# Side-chain choices in a minibinder for a DUF5318 protein

The target is a DUF5318 domain-containing protein from Actinomycetota.

Target sequence: MDYRPVAAEGGVASAAGVIDYRLARRAVLREFRRGRLSTTDICDAHPELHRAAVSCSRPTEDLCPVCEQADVVNVIYAFGPGLPRSGRCVTTPQELASLHERATHKGQYTCYVVEVCTECRWNHLTRVFPLGLQRAGA

Starting binder sequence: QIKLKKYSYPDNGGIPIMSYVPLESYSKKELKEEIEEIKAELKIAKDKEERKLLKEDLKILKKKLAQ

Predicted starting complex, target first:
Amino acid sequence: MDYRPVAAEGGVASAAGVIDYRLARRAVLREFRRGRLSTTDICDAHPELHRAAVSCSRPTEDLCPVCEQADVVNVIYAFGPGLPRSGRCVTTPQELASLHERATHKGQYTCYVVEVCTECRWNHLTRVFPLGLQRAGA
Amino acid sequence: QIKLKKYSYPDNGGIPIMSYVPLESYSKKELKEEIEEIKAELKIAKDKEERKLLKEDLKILKKKLAQ
């Protein structure tokens, strides 16, 4: 399987290899508002993701778009050399800076940012970004 | 028929499954509706960064509609 990020997987590629999922997120929420998707369809965060949202996440100021009972949190997973195959949950700016520094030495890391509501289990990918300036082919 | 695409990165199932609707599955009617919604949001958005993102999203949808 080729795991390189591309816009065709529901996201929009931009400069520096960042993939943004705002339009895909809007589509899911539109279908929910129109009744074509239910909470069973979209409030389905995996138990592992939910645990990460509770214990290894960054707060946001954005109200959950589905239940409107709590703000969503961001869970960030990093993948790459020397990290577990299941990824590493990174929480702090210091942890991201540390991975960025390692990327200049060890090659490439890919980070996935997922918004999660701990109240209703709404979840959606928001962005994917590289560490180590993936555009240079390293 | 609306289909969610579940995402599980990478080949070992490391990232928990997440839902999305591919942009490629939008009909022209859906594209036009989304464009009008974003235009309406732009009328009330005051934050500079939010406005920049809405304008970028609008460009992407208009380009897709023209295809």
């Amino acid at each position: 399987m080729d795991y390189r990020p591309v816009a065709a997987e529901g996201g929009v590629a931009s400069a520096a290899g960042v993939i943004d999922y705002r339009l895909a997120r809007r589509a899911v929420l539109r279908e929910f508002r129109r009744g074509r998707l239910s909470t069973t369809d979209i409030c389905d965060a995996h138990p592992e993701l939910h645990r990460a949202a509770v214990s290894c996440s960054r707060p946001t100021e954005d109200l959950c778009p589905v239940c409107e009972q709590a703000d969503v949190v961001n869970v960030i997973y990093a993948f790459g050399p020397g990290l577990p195959r299941s990824g590493r949950c990174v929480t702090t700016p210091q942890e991201l800076a540390s991975l960025h520094e390692r990327a200049t030495h060890k090659g490439q890391y890919t980070c996935y940012v997922v918004e999660v509501c701990t109240e209703c289990r709404w979840n959606h990918l928001t962005r994917v970004f590289p560490l180590g300036l993936q555009r240079a082919g390293a | 028929q609306i289909k969610l695409k579940k995402y599980s990165y990478p080949d070992n199932g490391g990232i928990p499954i997440m839902s999305y609707v591919p942009l490629e599955s939008y009909s022209k009617k859906e594209l036009k509706e989304e464009i009008e919604e974003i235009k309406a949001e732009l009328k009330i958005a005051k934050d500079k960064e939010e406005r920049k993102l809405l304008k970028e999203d609008l460009k992407i949808l208009k380009k897709k509609l023209a295809q």

All structures here are computed models, and the binding outcomes drawn from them are predicted rather than measured.

1. Is binding preserved, improved, or reduced following the binder mutations Lys6→Asn and Tyr7→Asn? Reduced, by prediction. In the starting binder's first strand, Lys6 forms a salt bridge with target Asp44, while Tyr7 grazes target Glu9. Neutral asparagine cannot supply that charge pair, a plausible cost, but the variant cannot be placed reliably and neither mutation is tested alone. The start remains the running best.

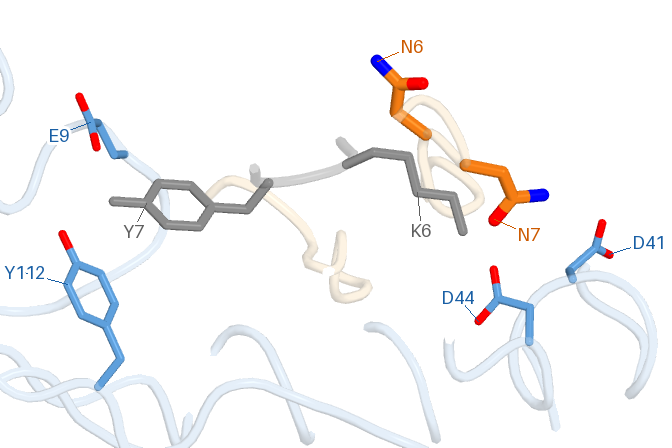
Lys6→Asn and Tyr7→Asn overlaid on the earlier pose, with old side chains gray, new ones orange, and target Glu9, Asp41, Asp44 and Tyr112 blue. These views use one predicted model apiece and draw its polar contacts as dashes; the discussion ignores those that don't recur across predictions.

2. Could Ile15→Leu with Ile38→His weaken the interaction? Yes, it is predicted to, and both are dropped. Binder loop residue Ile15 has no consistent partner, but Ile38, in the first helix, rests against target Arg26. Polar histidine may suit arginine's hydrocarbon stem less well, though the variant's position is too uncertain to tell.

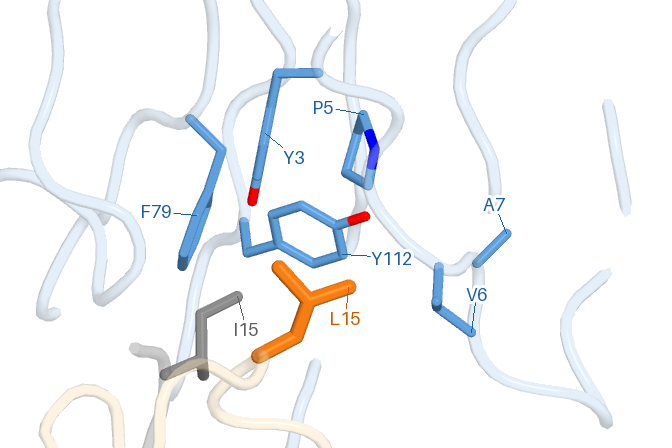
Ile15→Leu, with target residues including Tyr3, Phe79 and Tyr112.

3. Does Pro22→Val with Ile60→Val favour binding or disfavour it? Favours it, in the model, and both enter the running best. In the binder's second helix, Val60 keeps isoleucine's contacts with target Val12 and Leu23. Loop residue Val22 brushes target Gly10, as proline does, and also Ala27. Binder Ile17 gains target Tyr77 while other packing is lost, so the contacts offer no clear explanation.

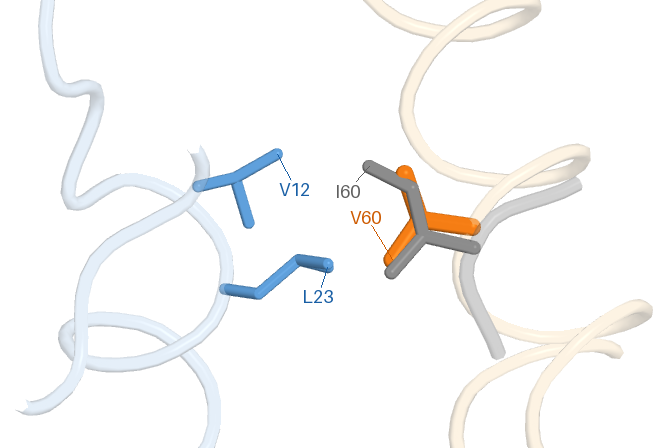
Ile60→Val, with target Val12 and Leu23.

4. What is the call on Ile2→Val with Glu30→Asp: keep, cut, or indifferent? Keep both; predicted binding improves. Binder loop residue Val2 settles against target Glu31, which isoleucine only skims. In the first helix, Asp30 retains the salt bridge to target Arg34, loses the one to Arg36 and stays near the like-charged Glu31. Binder Leu23 also meets target Glu31, so closer packing there may contribute.

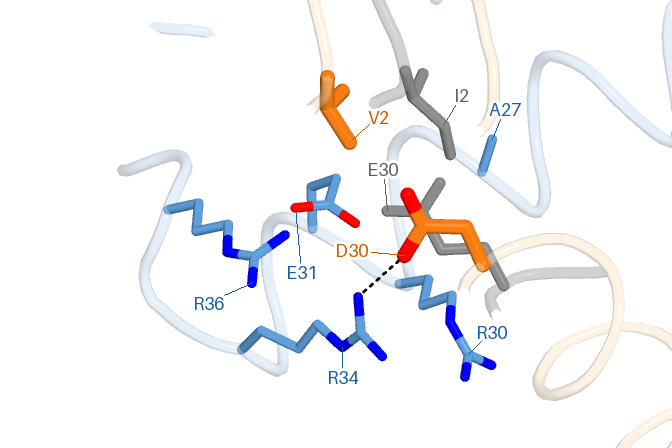
Ile2→Val and Glu30→Asp, with target Glu31, Arg34 and Arg36.

5. Is binding preserved, improved, or reduced following Pro16→Phe? Preserved, according to the model. This binder loop position trades a backbone hydrogen bond to target His46 for ring contacts with target Leu49 and Tyr77. The binder shifts, and its Met18 leaves target Phe79 and Tyr112. Gains and losses may cancel, and the running best keeps proline.

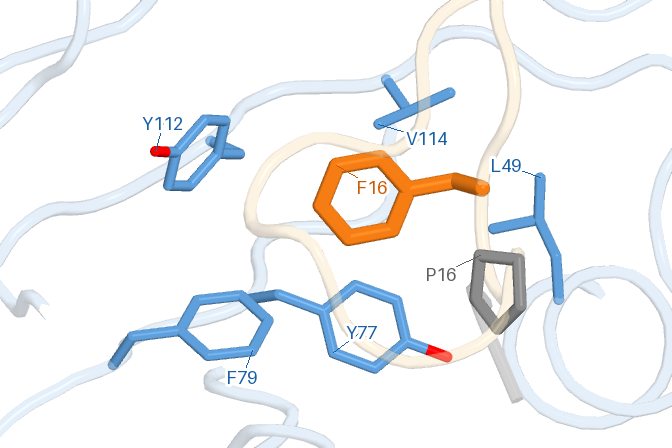
Pro16→Phe, with the old binder overlaid on the new pose near target Leu49, Tyr77 and Phe79.

6. Could Pro10→Tyr with Glu33→Arg weaken the interaction? Yes, weaker binding is expected, and neither is kept. Glu33, in the binder's first helix, pairs with target Arg30 and Arg34. Arginine replaces those bridges with a positive charge beside Arg34, probably a repulsive arrangement. Binder Tyr10 also loses proline's faint contact with target Arg85 and Ser86.

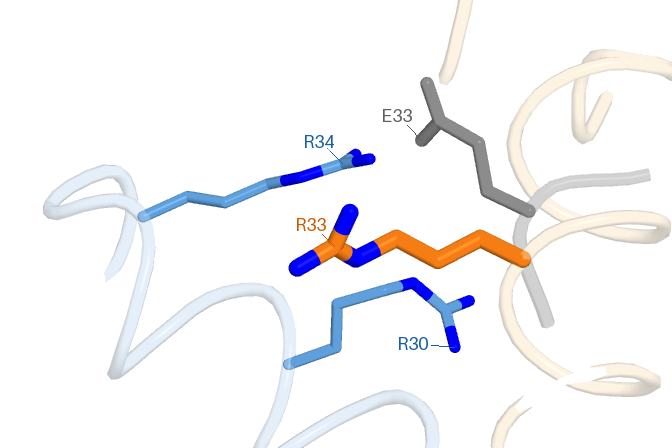
Glu33→Arg, with target Arg30 and Arg34.

7. Does Glu34→Met favour binding or disfavour it? Favours it, by prediction, and Met34 joins the running best. Glutamate at this first-helix position forms salt bridges with target Arg26 and Arg30; methionine instead lies against both arginines and target Ala27. A flexible nonpolar chain seems to suit this patch of arginine stems and alanine. The binder also shifts, its Tyr9 gaining packing with target Leu125 and a hydrogen bond to target Glu9's backbone, so the benefit may extend beyond the helix.

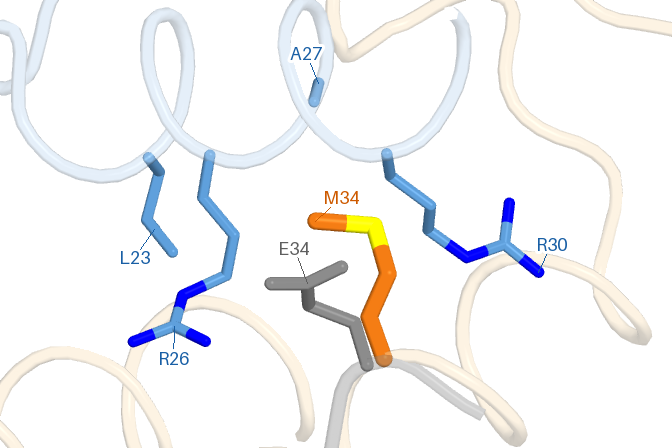
Glu34→Met, with target Leu23, Arg26, Ala27 and Arg30.

8. Keep, cut, or indifferent for Asp30→Leu with Glu37→Met? Cut; computed binding worsens. On the binder's first helix, Asp30 bridges to target Arg30 and Arg34, and Glu37 to target Arg30 and Arg33. Both replacements still touch Arg30, but lack the charge, and the binder moves. Here nonpolar contact apparently fails to repay the lost salt bridges.

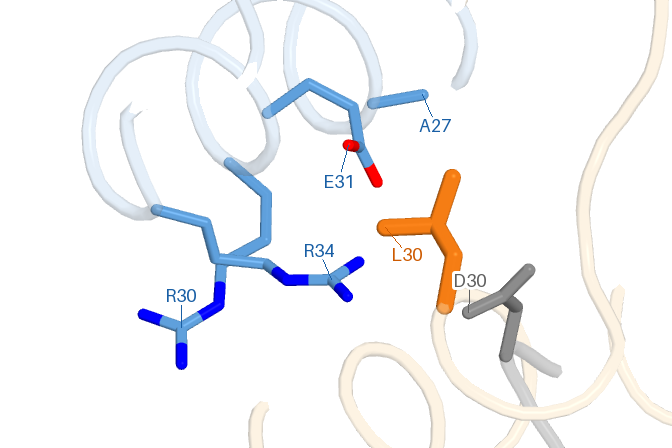
Asp30→Leu, with target Arg30, Glu31 and Arg34.

9. Is binding preserved, improved, or reduced following Ile15→Val and Glu33→Phe? Reduced, in the prediction, so the running best stands. Binder Ile15 by now contacts target Ser86, whereas valine finds no lasting partner. Binder Phe33 leans on target Arg30 in place of glutamate's salt bridge. Either loss could matter.

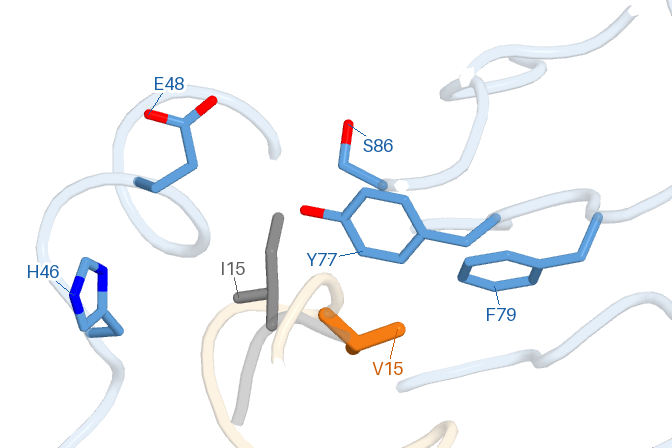
Ile15→Val, with target His46, Phe79 and Ser86.

10. Could Ser19→Thr with Glu33→Tyr weaken the interaction? Yes, the model suggests so, and both are discarded. In the binder's second strand, Thr19 exchanges serine's glancing contact with target His124 for packing against Leu125. Binder Tyr33 touches target Arg30 without the salt bridge, and binder Met34 loses that arginine. This again suggests that position 33 prefers an acid, although it is never mutated alone.

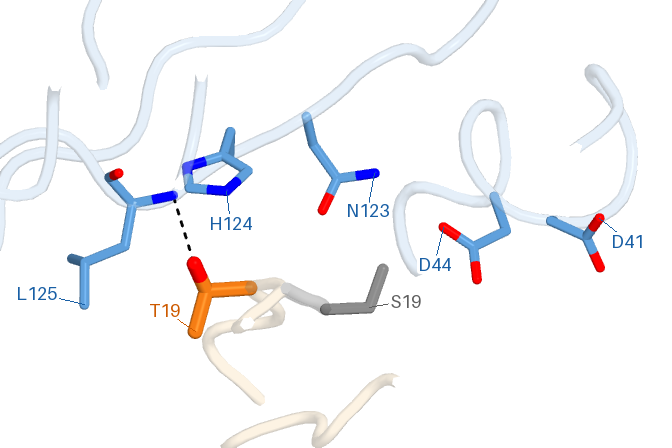
Ser19→Thr, with target Asn123, His124 and Leu125.

11. Does Asn12→Arg with Met34→Tyr favour binding or disfavour it? Disfavours it, as modelled, and neither carries forward. Binder loop position 12 loses a marginal contact with target Arg85. Tyr34 keeps methionine's partners, adds target Leu23, and hydrogen-bonds to the backbone of target Leu23 and Ala27. However, binder Tyr7 and Tyr9 lose their hydrogen bonds to target Glu9, which may outweigh the local gains.

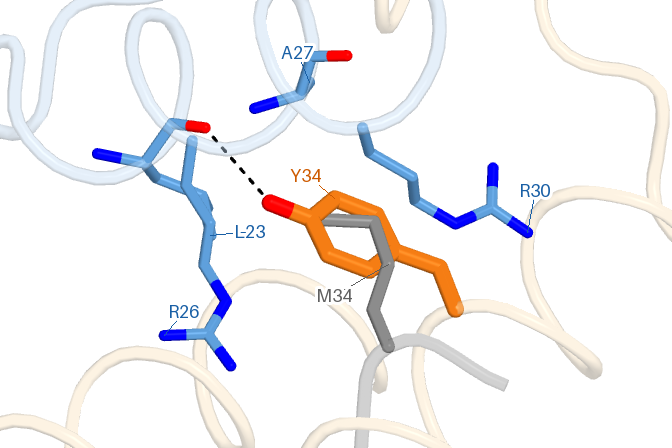
Met34→Tyr, with target Leu23, Arg26, Ala27 and Arg30.

12. What is the call on Met34→Phe alone: keep, cut, or indifferent? Cut; predicted binding worsens. Phenylalanine also adds target Leu23 to methionine's contacts, and the same hydrogen bonds to target Glu9 disappear. A rigid ring here may disturb how the binder's first strand sits, where methionine can bend to fit.

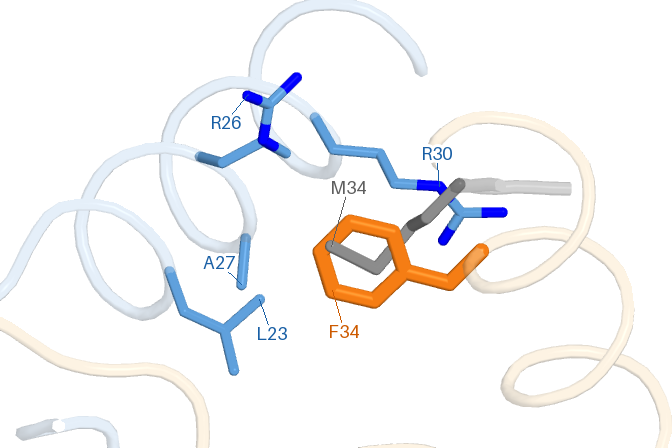
Met34→Phe, with target Leu23, Arg26, Ala27 and Arg30.

13. Is binding preserved, improved, or reduced following Leu4→Phe? Preserved, by prediction, and leucine stays. Both side chains at this binder loop position meet target Leu37, and the ring also reaches target Val28 and Glu31. That extra coverage may be offset as binder Tyr7 leaves target Glu9 and binder Pro10 leaves target Tyr112.

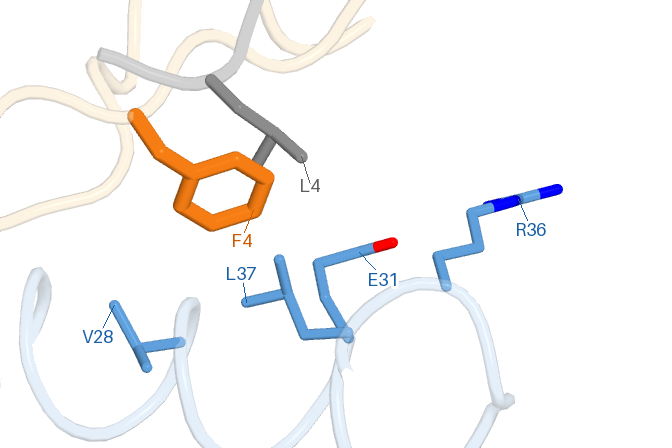
Leu4→Phe, with target Val28, Glu31 and Leu37.

14. Could Ile15→Gly with Val21→Asn weaken the interaction? Unlikely; the pair is predicted to strengthen it and enters the running best. In the binder's second strand, Val21 has no stable partner, whereas asparagine's amide hydrogen-bonds to target Glu9's backbone. Gly15 gives up target Ser86 and only grazes His46, but neighbouring binder Pro16 gains target Leu49 and Tyr77. The new bond, a more flexible loop, or both may compensate for binder Tyr7 and Tyr9 losing their bonds to Glu9.

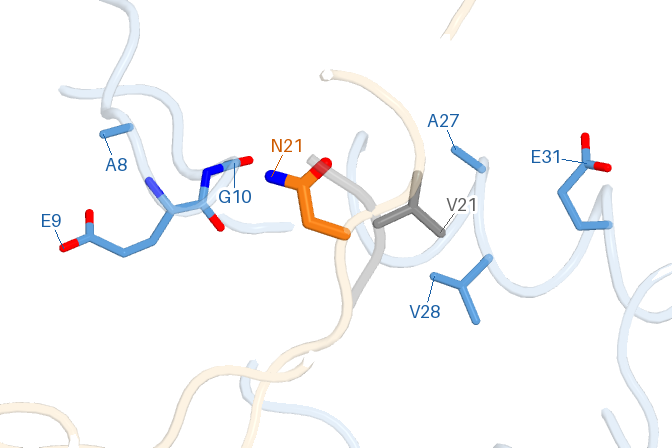
Val21→Asn, with target Ala8, Glu9 and Gly10.

15. Does Pro10→Trp with Met34→Ser favour binding or disfavour it? Strongly disfavours it, in the model, and both are dropped. Small, polar Ser34 scarcely reaches target Arg30, abandoning methionine's packing across Arg26, Ala27 and Arg30. In the binder loop, Trp10 meets target Ser86 instead of proline's partner, Phe79. Losing two nonpolar contact sites together could explain the large decline.

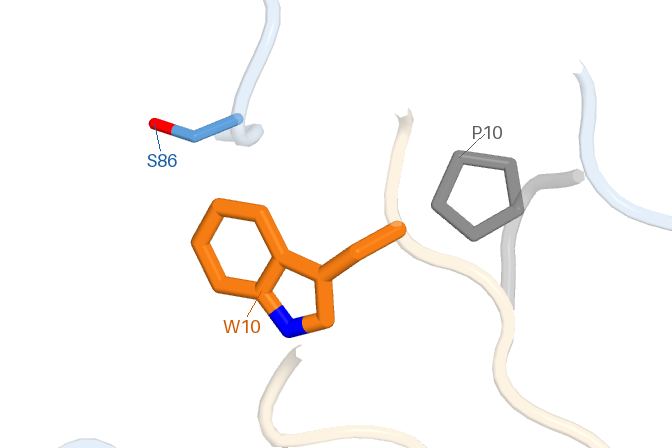
Pro10→Trp, with the old binder overlaid on the new pose near target Ser86.

16. Keep, cut, or indifferent for Pro16→Ala with Tyr26→Arg? Cut; predicted binding is far worse. Binder Pro16 nestles among target His46, Glu48, Leu49 and Tyr77, while alanine merely brushes His46. In another binder loop, Tyr26 lies against target Ala27 and Glu31 and hydrogen-bonds to Arg30 and Glu31. Arginine retains only Ala27 and brings positive charge to an arginine-rich helix. The binder shifts, and either mutation may be responsible.

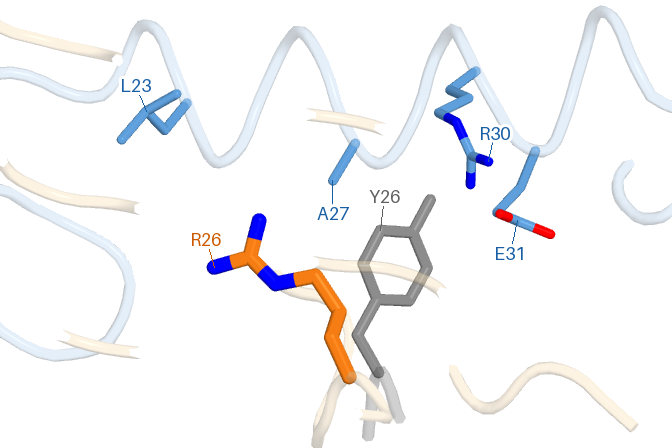
Tyr26→Arg, with target Ala27, Arg30 and Glu31.

The best design overall is variant 14, predicted to bind far better than the start, with a confidently modelled interface. It carries Ile2→Val, Ile15→Gly, Val21→Asn, Pro22→Val, Glu30→Asp, Glu34→Met and Ile60→Val.

Final binder sequence: QVKLKKYSYPDNGGGPIMSYNVLESYSKKDLKEMIEEIKAELKIAKDKEERKLLKEDLKVLKKKLAQ

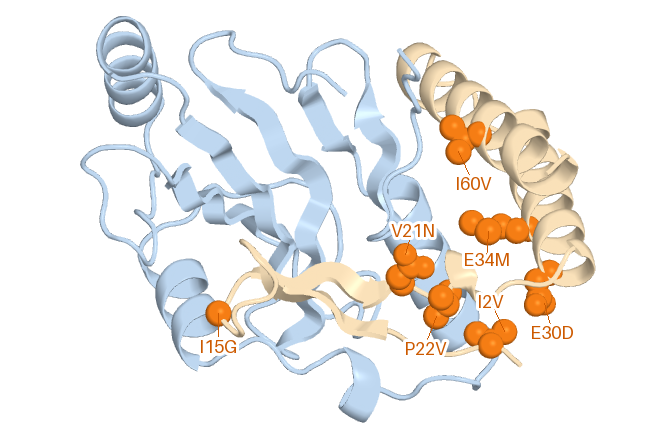
The final complex, with the target pale blue, the binder pale orange and side chains that differ from the start as orange spheres.

Against the target's arginine-rich helix, the predictions favour acids surrounding a flexible nonpolar side chain. Binder Asp30, Glu33, Glu37, Glu41 and Asp57 supply the salt bridges, while Met34, the only improvement isolated by a single mutation, covers target Arg26, Ala27 and Arg30. Binder Tyr26 adds a ring and hydrogen bonds, and Ile38, Leu53, Val60 and Leu61 add aliphatic packing.

Elsewhere, the favoured design sets nonpolar binder Pro10, Pro16 and Ile17 against the patch around target Tyr77 and Phe79, and aromatic Tyr9 against target Tyr21, Tyr112 and Leu125. Binder Met18 pairs backbones with target Leu125, and Tyr20 packs broadly while hydrogen-bonding to target Asp44 and Asn123. Positive Lys6 also meets target Asp44, and polar Asn21 bonds to target Glu9's backbone. Many of these roles rest on modelled contacts alone.

The predictions argue against an aromatic ring at binder position 34 and show no gain from phenylalanine at 4 or 16. Less directly, through paired mutations, they discourage serine at 34, removing the acids at 30, 33 and 37, and giving up the contacts of binder Lys6, Pro10, Pro16, Tyr26 or Ile38.